# Mutations in a minibinder against a bacterial PD-(D/E)XK nuclease superfamily protein

Target sequence: MIQNEISYYEEFSKKFSQYLNTYLGDNYSVFYSCNKTLDFIIYDLEKQSGITIKEEGIYIPKLKVDIVFAIINPDKKVRLILIEAKYLNQLSLKDYSQLVGYLQVAKTIDLGLLLLIQKGMSSNKLSNDFQEIVRLKKLPMDWFIDMKKINEQYNFKTGIINYLPAGGIDWIDTADINGISSFEELAEILRM

Starting binder sequence: MTDLEEFKALFEKGFKLVEEYVEENGEDVEEDAIYDYLMELSKNTDENGVYLFAANVYIHRHS

This is the structural model for those sequences.
Amino acid sequence: MIQNEISYYEEFSKKFSQYLNTYLGDNYSVFYSCNKTLDFIIYDLEKQSGITIKEEGIYIPKLKVDIVFAIINPDKKVRLILIEAKYLNQLSLKDYSQLVGYLQVAKTIDLGLLLLIQKGMSSNKLSNDFQEIVRLKKLPMDWFIDMKKINEQYNFKTGIINYLPAGGIDWIDTADINGISSFEELAEILRM
Amino acid sequence: MTDLEEFKALFEKGFKLVEEYVEENGEDVEEDAIYDYLMELSKNTDENGVYLFAANVYIHRHS
């Protein structure tokens, strides 16, 4: 059977749940839903959790998304993490921009992660252009500057993670471009 | 084509689509209508996210 990225969603999500449970502890509840349009994902997460997530009047785009986690704190506050997965050798600026575009439209989502499911053994997990942006800390176009301002205005954060199938989850450090670079930082945000 | 060149081309295409849509439908068109338009044009492609990103840059510049 040829492995594709969909077959890894459940495997990854179970592992990611284990990390979250370790960092957050027993007072938090973690649920996930995969490979559906966002409206069906939210419905599924409401059924799993018994908590109302959809707010009246909030636009929910009919975007097919890969993975969404619902994290419920002790006060029953819900945080949603959208995870866009790519089964590739490297992540591109197009991939990152796709995540950001989704987050900017899907106002119900609190955080976003770009997931590299490693297809090969390359040490370079970001495209050359992406690596150069990270190295120089210099955005190449005015609309990347606008993106940073928009992200700050909407007060959401992103992170980039790597999953080696049958292995572990690592964070890809993008310096100041992303706001989340470790499970410890993610857990701190989720506790707020 | 490099990653940056591909992204730039998709962004410029998406931004132009938004400009034309707003021109045709009026400056008071809802953001959600713009998003629905772009998602319908880009369905079944990986391009949809870049078009949505371009739309949000457009909206930010005109807000």

All structures and changes in binding described here are computational predictions, not experimental observations.

## Step 1: Asp32Val and Leu52His

In the binder, Asp32 on helix 2 touches target Tyr59, while Leu52 on helix 3 lies against target Leu63, Gly101, Tyr102 and Val105. With valine and histidine in their places, computed binding goes down sharply. Val32 still meets Tyr59, but His52 keeps only Gly101 and Val105. A polar ring probably suits this hydrophobic patch poorly.

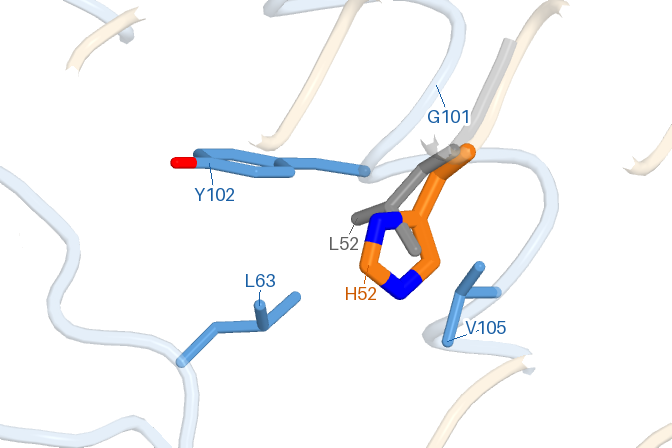
Leu52His beside target Leu63, Gly101, Tyr102 and Val105, with the old side chain gray, the new one orange and target residues blue. Dashes in these pictures mark polar contacts in a single prediction; a bond that most other predictions lack is treated as absent in the text.

## Step 2: Leu10Val and Tyr35Arg

Leu10 on binder helix 1 rests on target Lys94, and Tyr35 on helix 2 spans target Tyr59 and Val105. The variant is a much poorer predicted binder. Val10 has no stable contact and Arg35 retains only Val105, suggesting that lost packing outweighs a new salt bridge between binder Asp46 and Lys94.

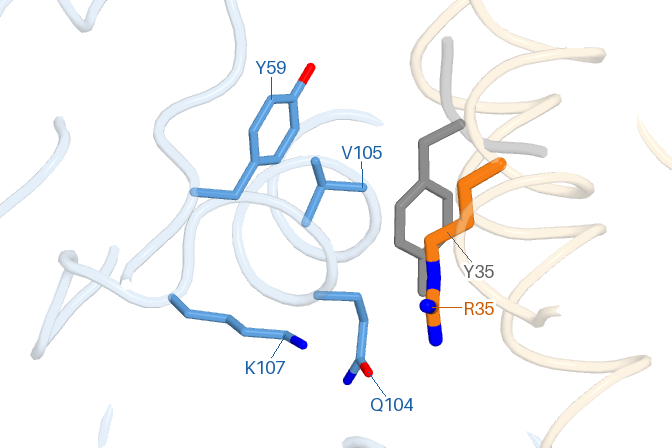
Tyr35Arg with target Tyr59, Gln104, Val105 and Lys107.

## Step 3: Asp3Ser and Leu4Phe

At the start of helix 1, Asp3 sits against target Ser92, Leu93 and Ser127, and Leu4 against target Leu93, Asp129 and Pro140. This pair underperforms in silico. The hydrogen bonds survive, but Ser3 packs only against Ser92 and Phe4 no longer packs against Asp129, so a looser fit may be responsible.

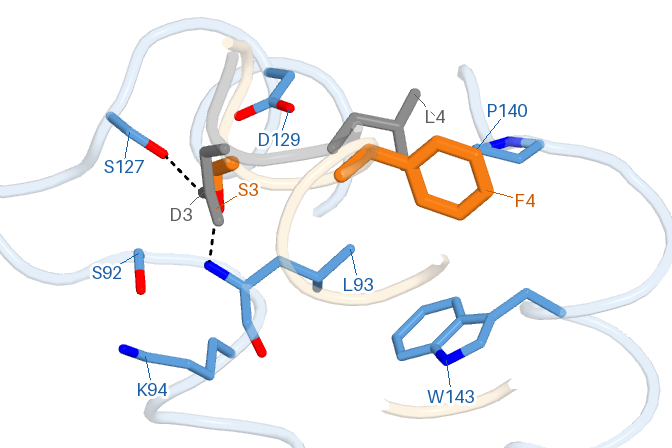
Asp3Ser and Leu4Phe with target Ser92, Leu93, Ser127, Asp129 and Pro140.

## Step 4: Gly49Leu and Arg61His

On helix 3, Gly49 grazes target Ser97, Gln98, Gly101 and Tyr102, while Arg61 forms a salt bridge with target Asp146. The change is predicted to be very harmful. No reliable bound arrangement emerges, so the contacts are unknown, though leucine may not fit where glycine lets the helices approach closely.

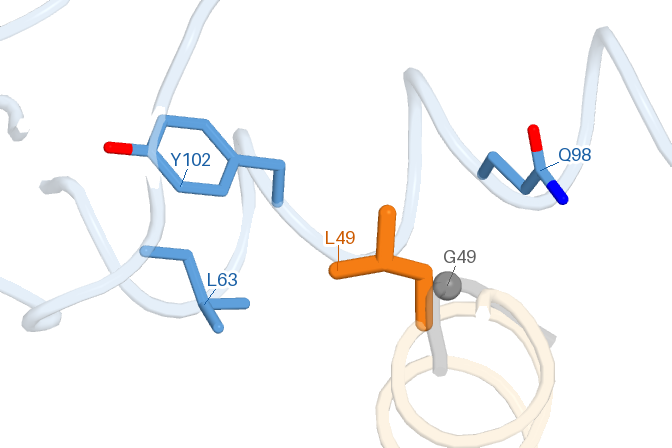
Gly49Leu with target Leu63, Gln98 and Tyr102.

## Step 5: Lys8Val and Gly49Tyr

Lys8 on helix 1 touches target Met141, and Gly49 faces the target helix bearing Gly101. Computed binding goes down steeply, and the binder cannot be placed with confidence. Crowding at position 49 is again plausible, although the effect of Lys8Val is not separated from it.

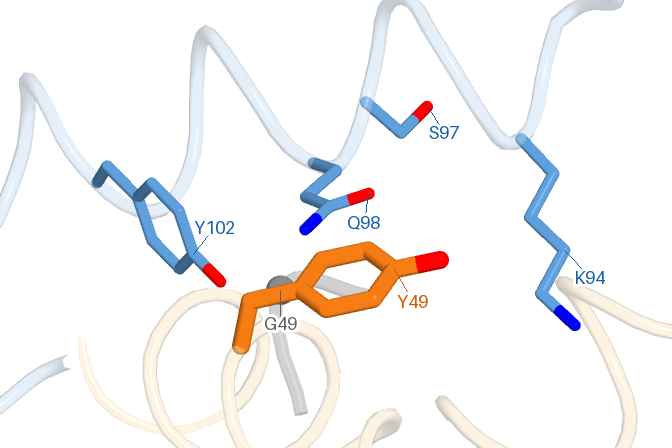
Gly49Tyr with target Lys94, Ser97, Gln98 and Tyr102.

## Step 6: Leu10Phe and Asp36Leu

Leu10 contacts target Lys94, while Asp36 on helix 2 hydrogen-bonds to target Tyr59. The variant underperforms badly in silico. Phe10 keeps its partner, but Leu36 only brushes Tyr59, and binder Asp32 loses that tyrosine. Leucine cannot accept a side-chain hydrogen bond, which likely contributes.

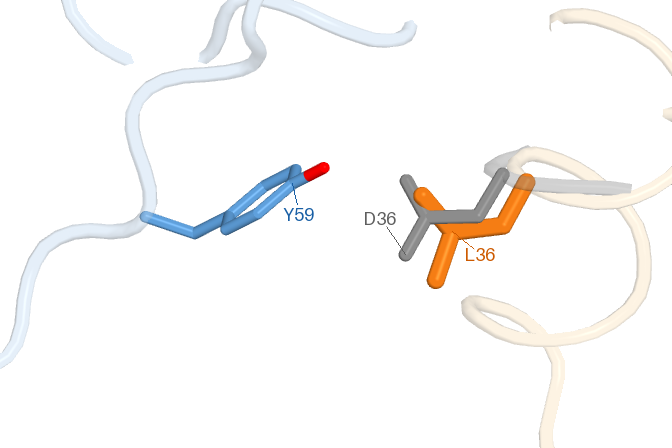
Asp36Leu with target Tyr59.

## Step 7: Thr2Ser and Asn48Asp

Thr2, ahead of helix 1, scarcely reaches target Asp129, and Asn48 on helix 3 hydrogen-bonds to target Tyr102. The result is a better predicted binder and replaces the starting design as the parent sequence. Ser2 now hydrogen-bonds to Asp129, Asp48 keeps Tyr102, and binder Asp46 forms a salt bridge with target Lys94 as binder Val50 leaves it. The added polar pairings may explain the gain, which cannot be assigned to either mutation alone.

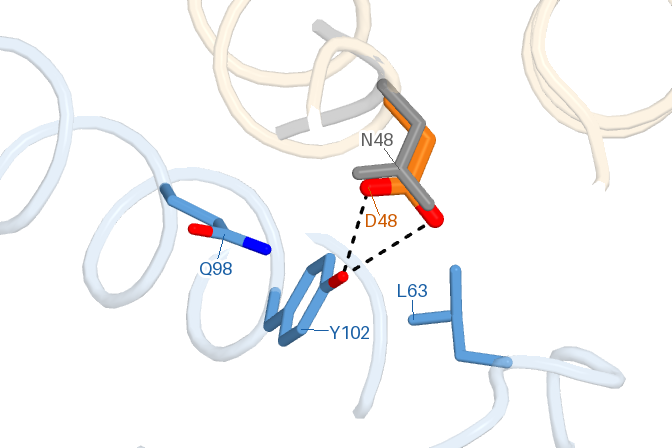
Asn48Asp with target Leu63, Gln98 and Tyr102.

## Step 8: Lys8Val and Arg61Tyr

In the new parent sequence, Lys8 lies on target Trp143 and Arg61 pairs with target Asp146. Replacing both is predicted to be harmful. Neither new residue holds a contact, and binder Val57 loses Asp146. Giving up two long, flexible side chains may leave this part of the target less well covered.

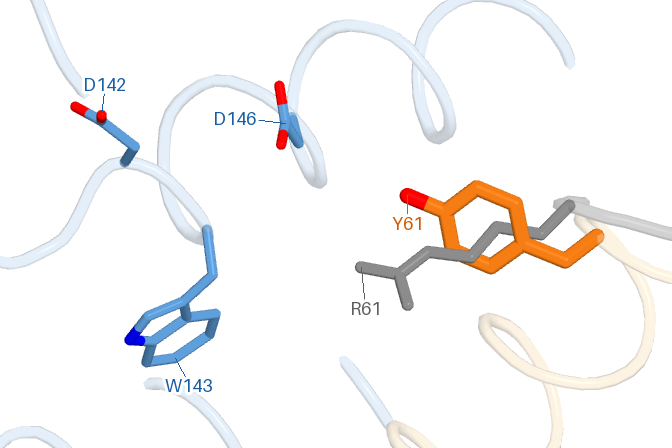
Arg61Tyr with target Asp142, Trp143 and Asp146.

## Step 9: Leu4Asp and Gly49His

Leu4 rests against target Leu93 and Asp129, while Gly49 skims the helix around target Gly101. Computed binding goes far down, with no dependable model of the complex. Repulsion between the new aspartate and Asp129 is one possible cause, and bulk at position 49 another.

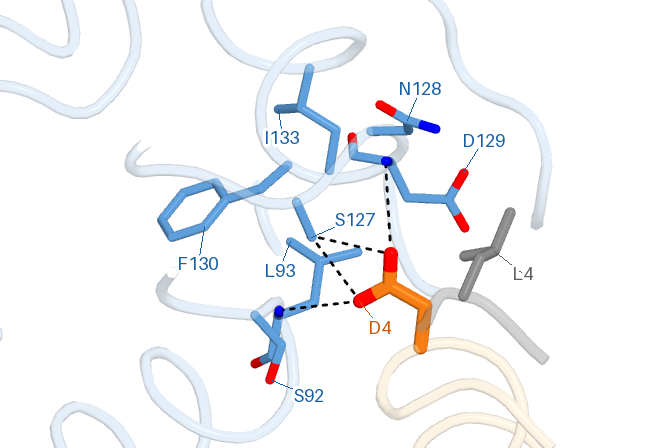
Leu4Asp with target Leu93, Asp129, Phe130 and Ile133.

## Step 10: Asp32His and Asp46Phe

Asp32 touches target Tyr59, and Asp46, in the loop before helix 3, pairs with target Lys94. These mutations give a far poorer predicted binder. His32 keeps Tyr59 and Phe46 meets target Lys94 and Asp95, but the salt bridge disappears, as does the hydrogen bond from binder Asp48 to target Tyr102. Aromatic packing seems a poor substitute on this charged surface.

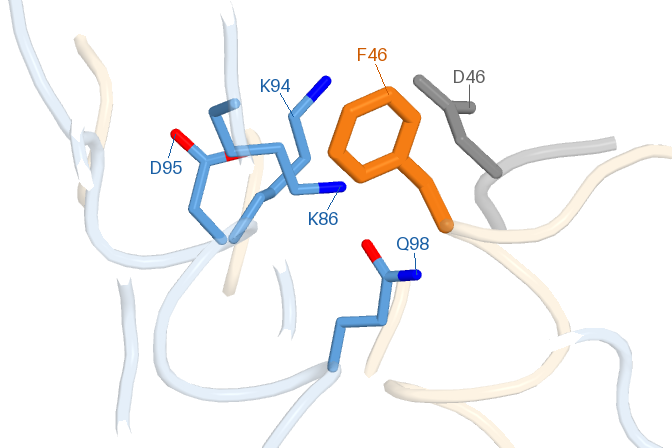
Asp46Phe with target Lys86, Lys94, Asp95 and Gln98.

## Step 11: Tyr35His and Arg61Val

Tyr35 covers target Tyr59 and Val105, and Arg61 bridges to target Asp146. In silico, the variant underperforms by a wide margin. His35 loses Tyr59, Val61 has no lasting partner, and helix 3 sheds contacts with target Asp146, Met147 and Ile150. As in step 2, a more polar residue at position 35 appears unable to stand in for tyrosine.

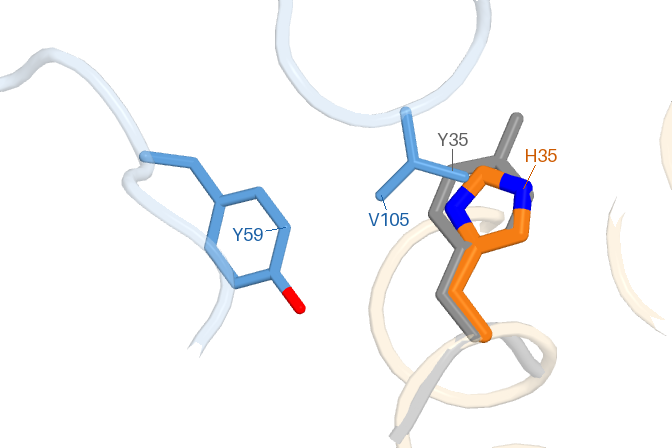
Tyr35His with target Tyr59 and Val105.

## Step 12: Asp32Trp and His60Tyr

Asp32 adjoins target Tyr59, while His60, late in helix 3, touches target Ile150. Computed binding goes down. Both contacts persist, and Tyr60 also reaches target Lys149, so the contacts do not explain the decline.

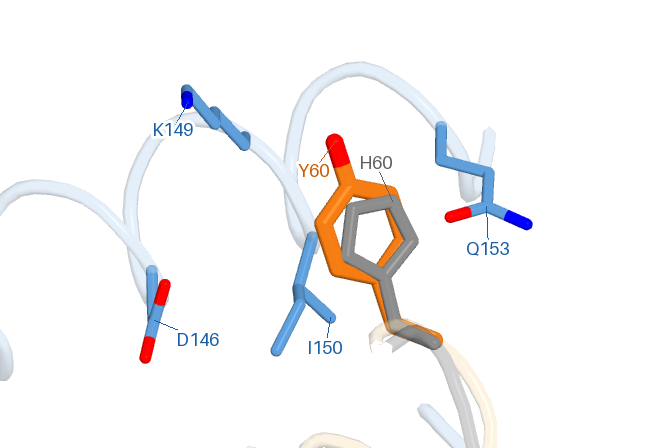
His60Tyr with target Asp146, Lys149, Ile150 and Gln153.

## Step 13: Asp32Asn and Arg61Asn

Neutral amides replace Asp32, beside target Tyr59, and Arg61, the partner of target Asp146. The change is predicted to be harmless, but brings no clear gain and is not carried forward. Asn32 keeps Tyr59, while the salt bridge and the same helix 3 contacts as in step 11 are lost. Unless Asn32 compensates, these appear dispensable, which points to Tyr35His as the main liability in that step.

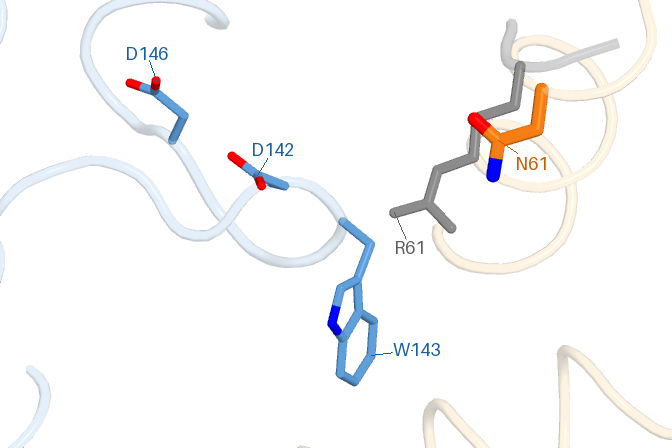
Arg61Asn with target Asp142, Trp143 and Asp146.

## Step 14: Leu10Ile and Phe53Ile

Leu10 leans on target Lys94, and Phe53, midway along helix 3, on target Trp143 and Met147. Computed binding goes up, and both mutations join the parent sequence. Ile10 retains Lys94, while Ile53 keeps Met147 and exchanges Trp143 for target Ser97 and Val100. The smaller, branched side chain may fit better between the target helices, although Ile10 could also contribute.

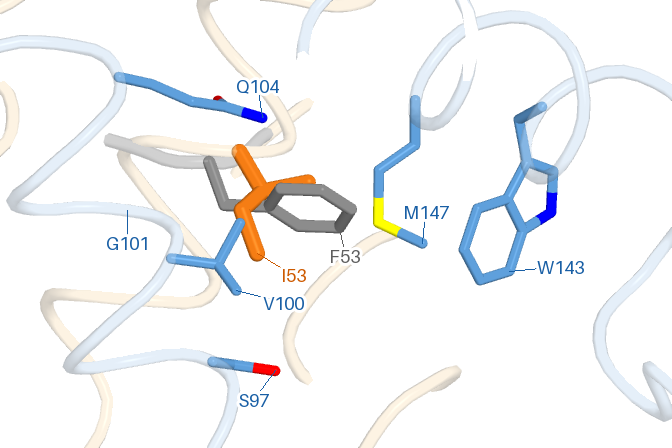
Phe53Ile with target Ser97, Val100, Trp143 and Met147.

## Step 15: Leu52Val and Asn56Tyr

Leu52 contacts target Gly101, Tyr102 and Val105. One turn along, Asn56 hydrogen-bonds to target Gln104 and touches target Ile150. The variant is a poorer predicted binder. Val52 trades Tyr102 for Gln104, and Tyr56 loses Ile150, meets target Tyr154 and moves its hydrogen bond to target Gln153. The new contacts apparently do not make up for the old.

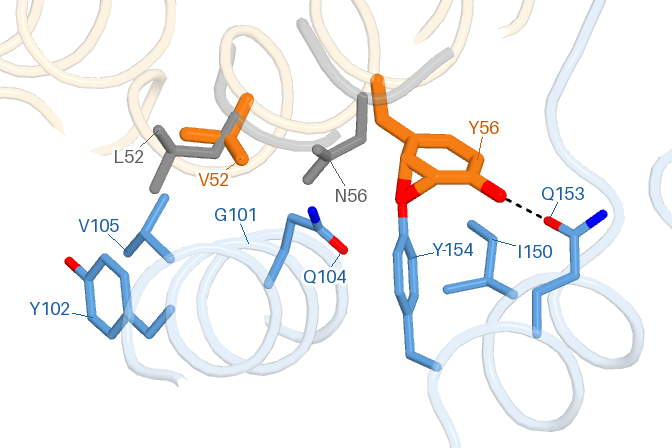
Leu52Val and Asn56Tyr with target Tyr102, Gln104, Val105, Gln153 and Tyr154.

## Step 16: Leu52His and Arg61Asn

Leu52 occupies the patch around target Tyr102, and Arg61 now contacts target Trp143 as well as Asp146. This combination is predicted to be strongly harmful. His52 loses Tyr102, Asn61 disengages, and binder Tyr35 leaves target Tyr59. Since Arg61Asn is tolerated in step 13, albeit in an earlier parent sequence, histidine is the likelier cause.

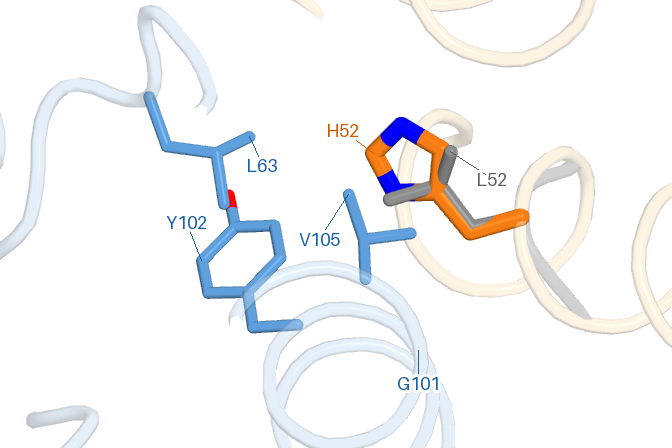
Leu52His with target Leu63, Gly101, Tyr102 and Val105.

## Step 17: Asp3Leu and Asn56Val

Asp3 hydrogen-bonds to target Ser127 and the backbone of target Leu93, and Asn56 to target Gln104. The variant greatly underperforms in silico. All these bonds vanish, along with that from binder Ser2 to target Asp129, although Leu3 still contacts Asp129 and Val56 still touches Gln104. The nonpolar side chains probably leave polar target groups unsatisfied.

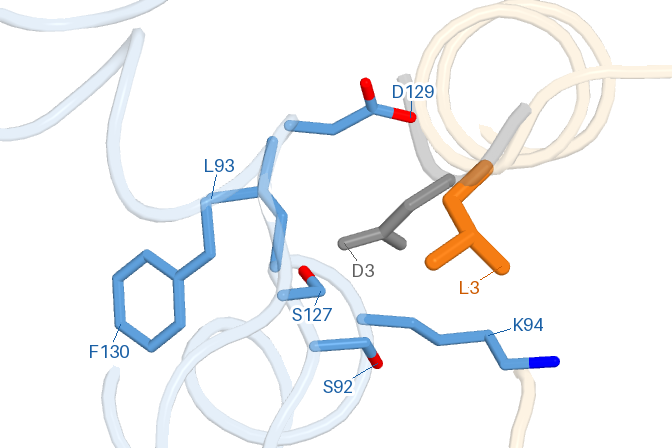
Asp3Leu with target Ser92, Leu93, Ser127 and Asp129.

## Thr2Ser, Leu10Ile, Asn48Asp and Phe53Ile together

The best design combines the mutations of steps 7 and 14. It is a far better predicted binder than the starting design, and its interface is modelled with confidence.

Final binder sequence: MSDLEEFKAIFEKGFKLVEEYVEENGEDVEEDAIYDYLMELSKNTDEDGVYLIAANVYIHRHS

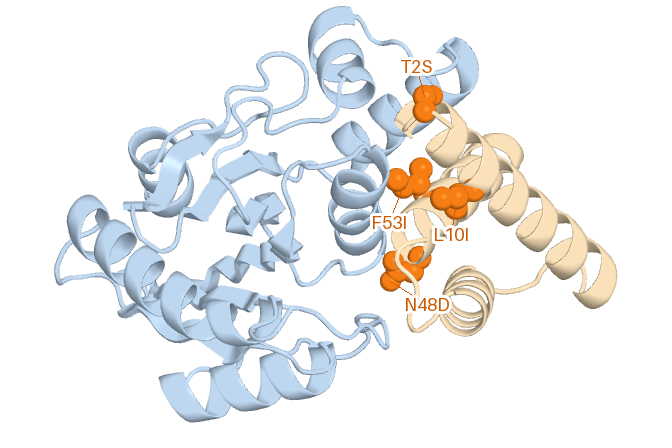
The final complex, with the target pale blue, the binder pale orange and the side chains that differ from the start as orange spheres.

In and just before helix 1, the predictions favor small hydrogen-bonding residues, Ser2 and Asp3, facing target Leu93, Ser127 and Asp129. Hydrophobic Leu4 and Phe7 cover Leu93, while binder Ile10 and the acidic Glu6 and Asp46 surround target Lys94. On helix 2, they favor aromatic Tyr35 and a hydrogen-bond acceptor at position 36, both against target Tyr59.

On helix 3, the preferred residues are Asp48 for bonding to target Gln98 and Tyr102, glycine at 49, aliphatic Leu52 and Ile53 against the target helix from Ser97 to Val105, and Asn56 for target Gln104. The salt bridge from binder Arg61 seems less important. With the caveat that every mutation comes in a pair, the predictions argue against bulk at position 49, histidine at 52, arginine or histidine at 35, and nonpolar replacements for the polar side chains at 3, 36, 46 and 56.